A nanobody against a phage tail protein

The surface this nanobody covers is a patch of strands and adjoining loops on a phage tail protein from a bacterial source. Acidic side chains lie along much of it, beside a nonpolar area of tryptophan, methionine and proline. All structures and all changes in binding described here are computed predictions, with no measurement to confirm them.

Target sequence: MLVETQEAIIQALTELNVFRHLDGWQGNIEELIKVPTKLPSAHVALGEIIYGEEPAAIGSKLSLDDMVWNVIITASNVRDRKSGAVECYSLIESSADKLKMMKIADGWLWPEGAKLLYAKNGLSVYGLSLRIETEQ

Starting nanobody sequence: EVQLVESGGGLVQAGGSLGLSCSASGLVSSIAATGWYRQAPGKQREFVARISSNGMIGYADTVKGRFTISRDNAKNTVYLQMNSLKPEDTAVYYCSSRTSDHRKYWGQGTLVTVSS

A model of the two together, with the target as the first chain:
Amino acid sequence: MLVETQEAIIQALTELNVFRHLDGWQGNIEELIKVPTKLPSAHVALGEIIYGEEPAAIGSKLSLDDMVWNVIITASNVRDRKSGAVECYSLIESSADKLKMMKIADGWLWPEGAKLLYAKNGLSVYGLSLRIETEQ
Amino acid sequence: EVQLVESGGGLVQAGGSLGLSCSASGLVSSIAATGWYRQAPGKQREFVARISSNGMIGYADTVKGRFTISRDNAKNTVYLQMNSLKPEDTAVYYCSSRTSDHRKYWGQGTLVTVSS
Repeated sequence: MLVETQEAIIQALTELNVFRHLDGWQGNIEELIKVPTKLPSAHVALGEIIYGEEPAAIGSKLSLDDMVWNVIITASNVRDRKSGAVECYSLIESSADKLKMMKIADGWLWPEGAKLLYAKNGLSVYGLSLRIETEQ
Repeated sequence: EVQLVESGGGLVQAGGSLGLSCSASGLVSSIAATGWYRQAPGKQREFVARISSNGMIGYADTVKGRFTISRDNAKNTVYLQMNSLKPEDTAVYYCSSRTSDHRKYWGQGTLVTVSS
């Protein structure tokens, strides 16, 4: 389920054909920005799992309410500030549009926001937050 | 803690229109998203429309172009305007809100019946 979800998000982003590197990510942002990759890149990381509050039937497994995922988008900003900003905005917008209302894990995927994570040394890094909400 | 109350349900002819309201009370500043869902007899509850606190809107394919979700922040109320209604739209309509602490709240539902 978690691996299938990560792979589905990666596959959807691959279909945009705007990223030169796409992968899963299991570490922190400080480690990510040190890994050389072709730019622009996207890395898909699990953010949070929210389990249901009501107990399942005796002997049943915990149910998932929601999952939070992050798409970490990295682009170069060494040419000039305006060009770099426009590229990042386009990547964020096209990624959010592609992923919105994608049906995953008995739920619907919702982009919740984007945040500047790092802007130094010729890089701009944004986090696009996604939530998968179940219908229950 | 949030309480949700739906209103506006009733009987309407096919091709007609109906507006639903979802009034929120309690800790309304914590609401991150509100959605409409519906359940016809003998069927699973299905998603209809959703609006997030930052204004992102989505619709189920079955209602796109006919239904409009909107929000009045001054009244803490989310609306579902339903136009060009079909008998297949007959269901109990529920609103649901998710708060920033990840809790989900549901209203009691309002019945919409569309006659042919």

Residues are numbered sequentially along each chain, without an antibody numbering scheme. Every substitution is in the binder, and each mutant is made from the best design so far and compared with it.

At the start, the binder's framework residue Phe47 lies against target Met101 and Trp110. From CDR2, Arg50 rests on target Trp110 and pairs with Glu133, while Met56 and Ile57 meet target Lys100. From CDR3, Arg98 forms salt bridges with target Glu112 and Glu133, Arg103 with Glu53, and Lys104 with Asp66.

Problem 1. What does p.His102Asn, in CDR3, do to the starting design? Solution. The modelled interaction gets stronger. His102 lies against target Ile50 and hydrogen-bonds to Glu48 and Arg131. The smaller asparagine keeps the Ile50 and Arg131 contacts but gives up Glu48. Elsewhere, binder Phe47 gains contact with target Glu135, and binder Lys104 loses its hydrogen bond to the backbone of target Thr134. This mixed exchange does not clearly explain the gain. Asn102 is carried forward.

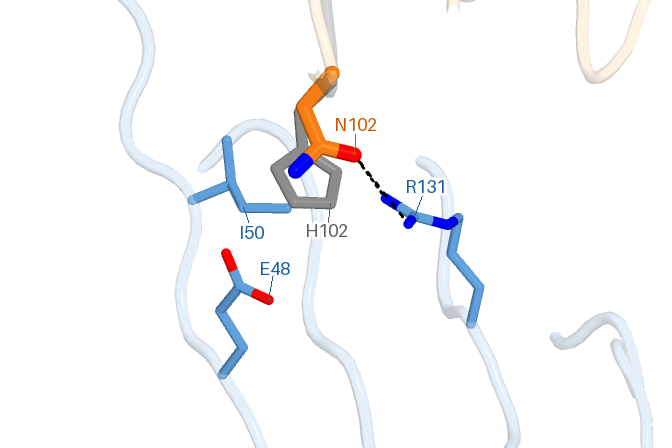
The p.His102Asn substitution near target Glu48, Ile50 and Arg131, with the old side chain gray, the new one orange and target residues blue. The close-ups each come from a single predicted structure, whose polar contacts are dashed; some don't hold up in repeat predictions, and the text doesn't count them.

Problem 2. How does p.Arg98Lys, also in CDR3, compare? Solution. It scores far below the best design so far. Arg98 bridges target Glu112 and Glu133 while lying against Arg131, despite their like charges. With lysine, the binder cannot be placed reliably. Charge is conserved, so the likely difference is shape: arginine's flat guanidinium group reaches farther, can span neighbouring carboxylates and can stack against another arginine. Arg98 stays.

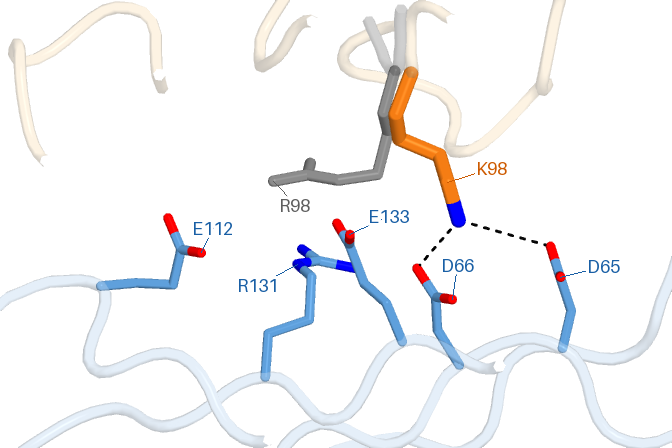
The p.Arg98Lys substitution with target Glu112, Arg131 and Glu133.

Problem 3. What follows from p.Lys104Arg, near the end of CDR3? Solution. It is predicted to diminish binding. Lys104 forms a salt bridge with target Asp66, and arginine keeps it while adding one with Glu133. The contacts alone do not account for the loss, a reminder that an extra salt bridge need not improve a design. The substitution is not carried forward from this mutant.

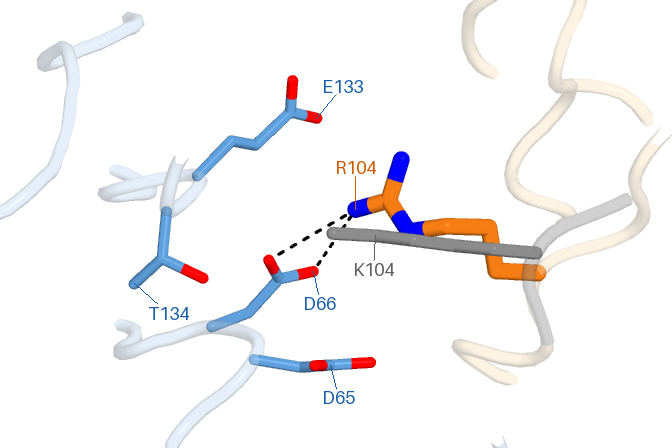
The p.Lys104Arg substitution with target Asp65, Asp66, Glu133 and Thr134.

Problem 4. What is the effect of p.Arg50Phe in CDR2? Solution. The result is a large predicted loss. Arg50 both rests against target Trp110 and pairs with Glu133. A phenyl ring could in principle sit against tryptophan, but it offers nothing to a carboxylate. The mutant has no trustworthy binding arrangement, suggesting that this site needs a polar, positive tip as well as a surface for packing. Arg50 is retained.

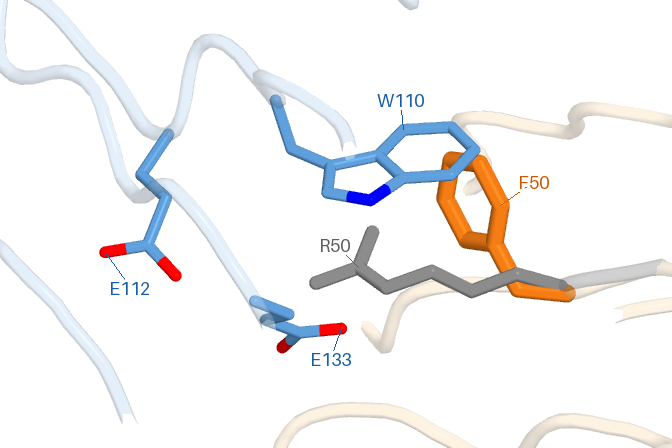
The p.Arg50Phe variant laid onto the earlier design's pose, with target Trp110, Glu112 and Glu133.

Problem 5. How does p.Gly58Glu + p.Tyr59His + p.Asn102Asp + p.Lys104Asp fare? Solution. The modelled interaction gets much weaker. In CDR2, Gly58 only grazes target Met101 and Trp110, and Tyr59 grazes Met101. In CDR3, Asn102 meets target Ile50 and Arg131, and Lys104 pairs with Asp66. The new contacts cannot be read because the complex is too uncertain. Adding acids against an acidic surface plausibly causes repulsion, especially opposite Asp66, but no single substitution can be blamed. None is kept.

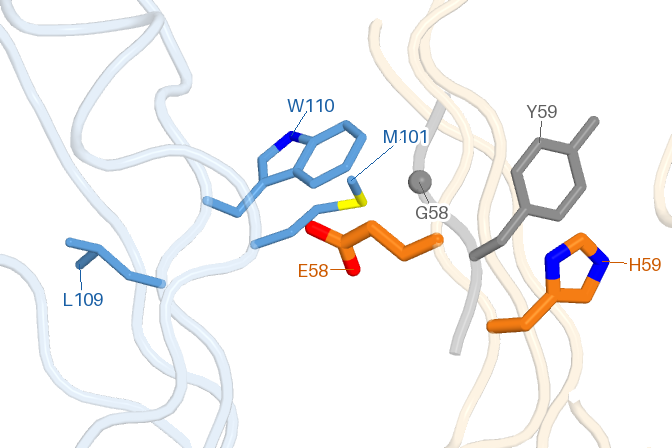
The p.Gly58Glu and p.Tyr59His substitutions with target Met101, Leu109 and Trp110.

Problem 6. What happens with p.Gly58Trp alone, in CDR2? Solution. It is predicted to diminish binding sharply. Glycine makes only glancing contact with target Met101 and Trp110, and with tryptophan the binder finds no dependable position. An aromatic ring might seem suited to these nonpolar neighbours, but light contact need not mean spare room. Glycine may be what lets the two surfaces approach closely, and it stays.

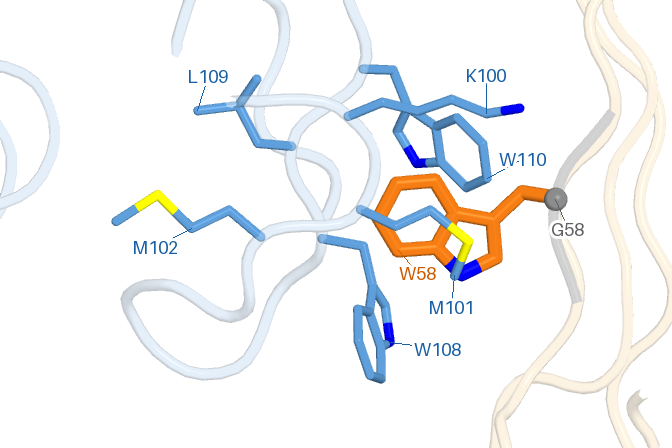
The p.Gly58Trp variant laid onto the earlier design's pose, with target Met101, Trp108 and Trp110.

Problem 7. Where does p.Asn54His + p.Ile57Thr + p.Asn102Gln + p.Lys104Thr stand? Solution. It scores far below the best design so far. Before the change, Asn54 brushes target Glu112, the backbone of Ile57 hydrogen-bonds to Lys100, Asn102 meets Ile50 and Arg131, and Lys104 pairs with Asp66. Afterwards, no convincing complex emerges. Threonine is too short and uncharged to reproduce the Asp66 salt bridge, which may contribute, although the substitutions cannot be separated. All are dropped.

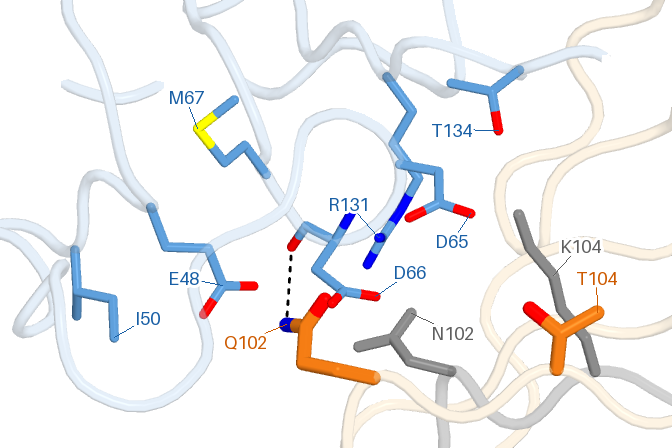
The p.Asn102Gln and p.Lys104Thr substitutions with target Ile50, Asp66 and Arg131.

Problem 8. What does p.Gly58Lys do? Solution. It brings a large predicted loss. Where glycine lightly meets target Met101 and Trp110, lysine leaves the binder's placement unresolved. Flexible, charged lysine and rigid, aromatic tryptophan have little in common except size, so crowding is the simplest inference, though the backbone might also need glycine's freedom. Gly58 remains.

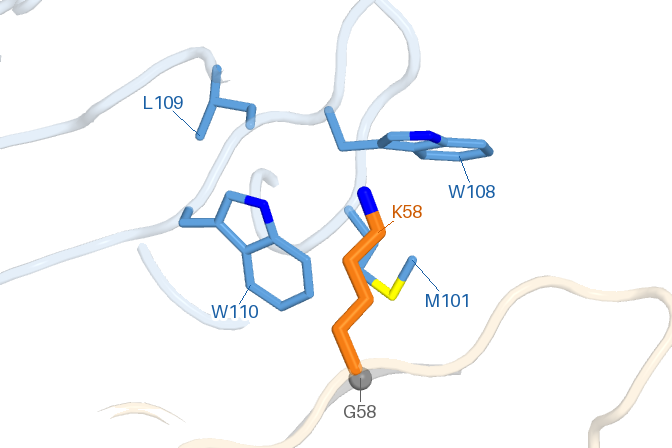
The p.Gly58Lys variant laid onto the earlier design's pose, with target Met101, Trp108 and Trp110.

Problem 9. What is the outcome of p.Arg50Pro + p.Met56Tyr + p.Ile57Val + p.Gly58Tyr, all in CDR2? Solution. The modelled interaction becomes far weaker, with no credible docking to inspect. Proline cannot supply Arg50's salt bridge to target Glu133, and tyrosine puts bulk at position 58. Both echo earlier single mutants. Met56, which lies against target Lys100 and Pro111, and Ile57, whose backbone bonds to Lys100, change too, so their own preferences remain unknown. The set is discarded.

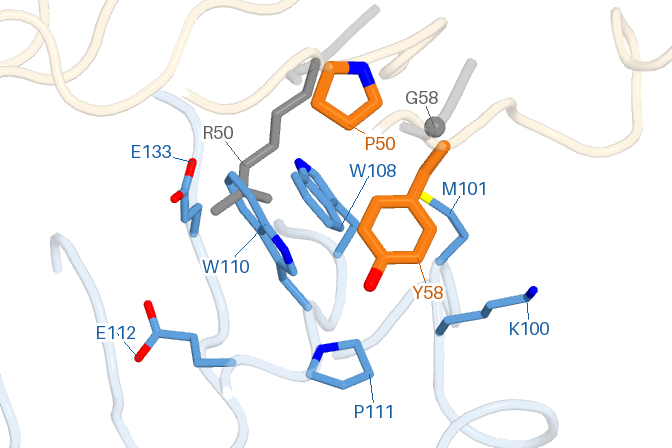
The p.Gly58Tyr and p.Arg50Pro substitutions with target Met101, Trp110 and Glu133.

Problem 10. How does p.Lys104Tyr compare? Solution. This mutant scores far below the best design so far. Lysine's salt bridge to target Asp66 is beyond a neutral tyrosine, and the mutant's position on the target is doubtful. A stiff, uncharged ring is probably a poor match for this acidic spot. Lys104 is left in place.

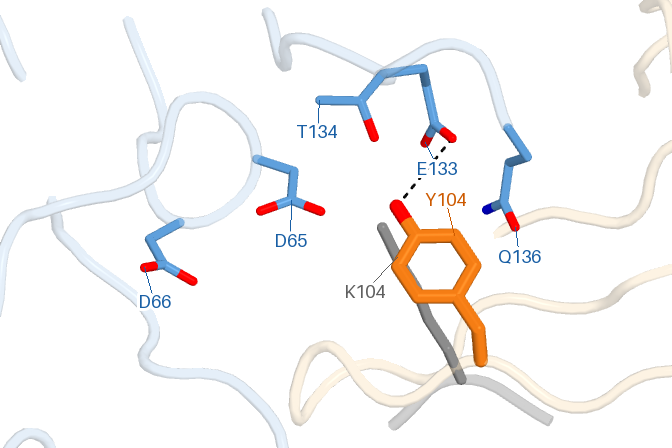
The p.Lys104Tyr substitution with target Asp65, Asp66, Glu133 and Thr134.

Problem 11. What comes of p.Val28Thr + p.Thr99Val + p.Asn102His + p.Lys104Arg? Solution. The combination is predicted to boost binding. Positions 28, in CDR1, and 99, in CDR3, have no lasting target contact before or after, and the restored His102 lacks Asn102's steady contacts with Ile50 and Arg131. Where Lys104 paired only with target Asp66, Arg104 forms salt bridges with Asp65 and Asp66, hydrogen-bonds to Asp65 and Thr134, including their backbones, and lies against Asp65 and Glu133. The framework joins in: binder Tyr37 meets target Glu135, while Arg45 bonds to the Glu135 backbone and touches Gln136. Arg104 has the most visible role, yet the same substitution alone gave a predicted loss in mutant 3. Its companions may help the loop settle differently, and the credit belongs to the set. All four are carried forward.

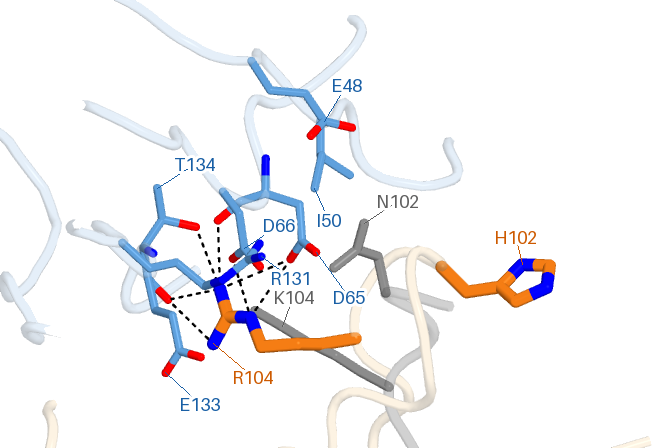
The p.Lys104Arg and p.Asn102His substitutions with target Ile50, Asp65, Asp66, Arg131 and Thr134.

Problem 12. What does p.Arg98Gln do in this background? Solution. A large predicted loss follows. Glutamine still lies against target Arg131 and now hydrogen-bonds to it, but the salt bridges to Glu112 and Glu133 vanish. Binder Tyr37 gains a hydrogen bond to target Glu133 and His102 touches Ile50, while Arg45 lets go of Glu135 and Gln136, and the Arg104 backbone loses its bond to Asp65. Relieving the like-charge pairing with Arg131 apparently cannot repay the lost bridges. Arg98 is kept.

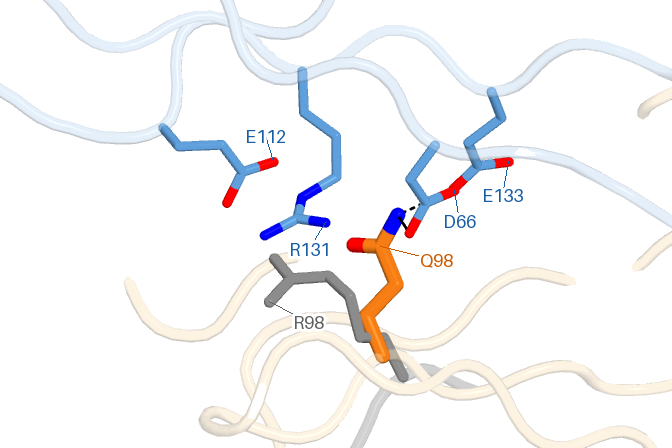
The p.Arg98Gln substitution with target Glu112, Arg131 and Glu133.

Problem 13. How does p.Asn54Asp + p.Val99Thr + p.Asp101Asn + p.Arg104Lys fare? Solution. The modelled interaction gets much weaker. Binder positions 54 and 101 lose their faint contacts with target Glu112 and Ile50, respectively, and position 99 still makes no steady contact. Lys104 touches target Asp65 and pairs with Asp66, but lacks arginine's Asp65 salt bridge and its hydrogen bonds to Asp65 and Thr134. Binder Arg45 also releases Glu135 and Gln136. The thinner network at 104 is a plausible cause, though it is not isolated here. None of these substitutions is adopted.

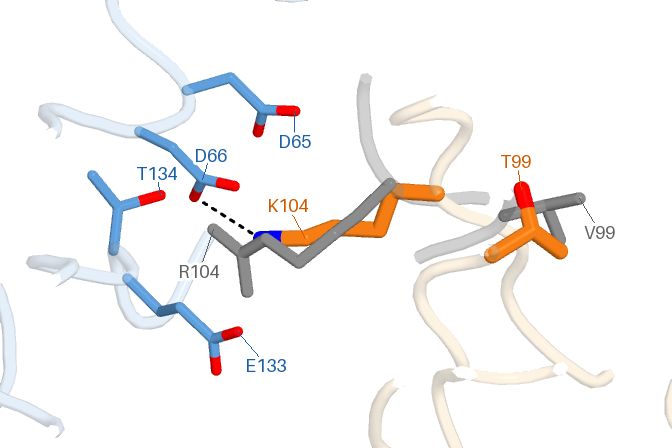
The p.Arg104Lys and p.Val99Thr substitutions with target Asp65, Asp66, Glu133 and Thr134.

Problem 14. What is the effect of p.Arg104His alone? Solution. It is predicted to diminish binding greatly. Histidine hydrogen-bonds to target Asp66 and touches Glu133, but the salt bridges and the links to Asp65 and Thr134 disappear. Binder Phe47 loses target Glu135 and Arg45 loses Gln136, while the backbone of binder Asp101 gains a bond to Arg131. Shorter and mostly neutral, histidine seems unable to hold this acidic edge together. Arg104 stays.

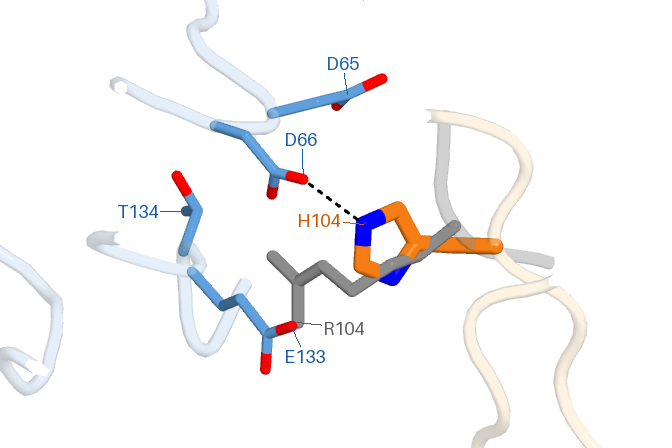
The p.Arg104His substitution with target Asp65, Asp66, Glu133 and Thr134.

Problem 15. What happens with p.Arg98Gly? Solution. It scores far below the best design so far. Glycine keeps none of arginine's contacts with target Glu112, Arg131 and Glu133. Binder Arg45 and Phe47 also lose contacts with target Glu135, and the Arg104 backbone loses its bond to Asp65. Together with the lysine and glutamine mutants, this suggests that position 98 needs both arginine's charge and its shape. Arg98 is retained.

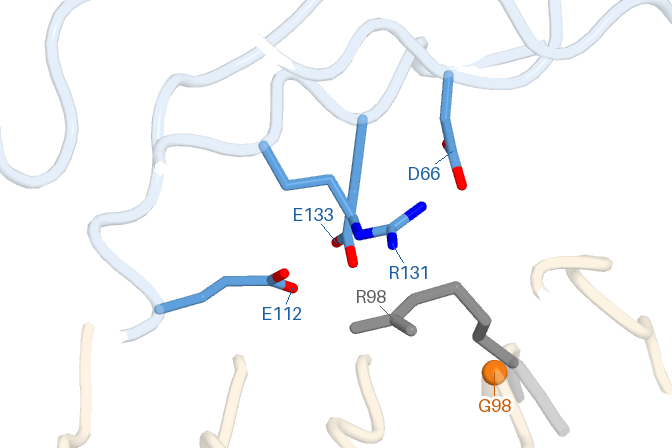
The p.Arg98Gly substitution with target Glu112, Arg131 and Glu133.

The best design overall is mutant 11, which differs from the start by p.Val28Thr + p.Thr99Val + p.Lys104Arg. It scores far above the starting design, and its interface is predicted with confidence.

Final nanobody sequence: EVQLVESGGGLVQAGGSLGLSCSASGLTSSIAATGWYRQAPGKQREFVARISSNGMIGYADTVKGRFTISRDNAKNTVYLQMNSLKPEDTAVYYCSSRVSDHRRYWGQGTLVTVSS

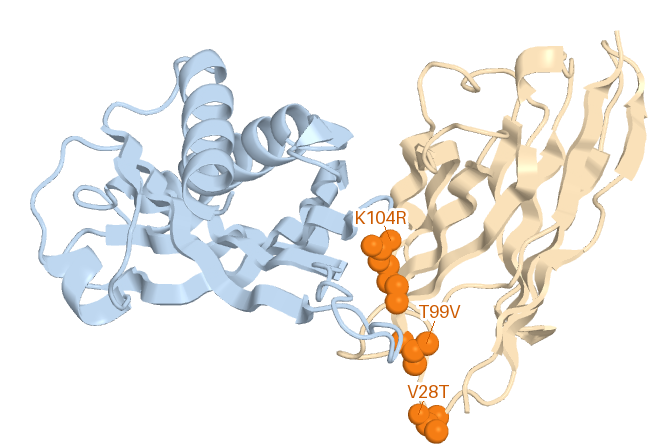
The whole final complex, with the target pale blue, the binder pale orange and the side chains that differ from the start as orange spheres.

Against this target, the predictions favor arginines reaching into the acidic patch. Binder Arg98 pairs with target Glu112 and Glu133, as does Arg50, which also rests on Trp110. Position 104 favors a long, positive side chain facing target Asp66: lysine is preferred in the earlier background, while arginine, accompanied by Thr28, Val99 and His102, extends the network to Asp65 and Thr134.

Around these, binder Phe47 covers target Met101, Trp108 and Trp110, Met56 and Ile57 hold Lys100, Arg103 lies against Glu53 and Asp65, and Tyr37 and Arg45 meet the end of the target chain. None of these is substituted alone, so their importance is inferred from contacts. Position 102 accepts histidine or asparagine, depending on context. The predictions favor keeping glycine at 58 and avoiding large side chains there, uncharged replacements at 50, 98 and 104, and even lysine in place of Arg98.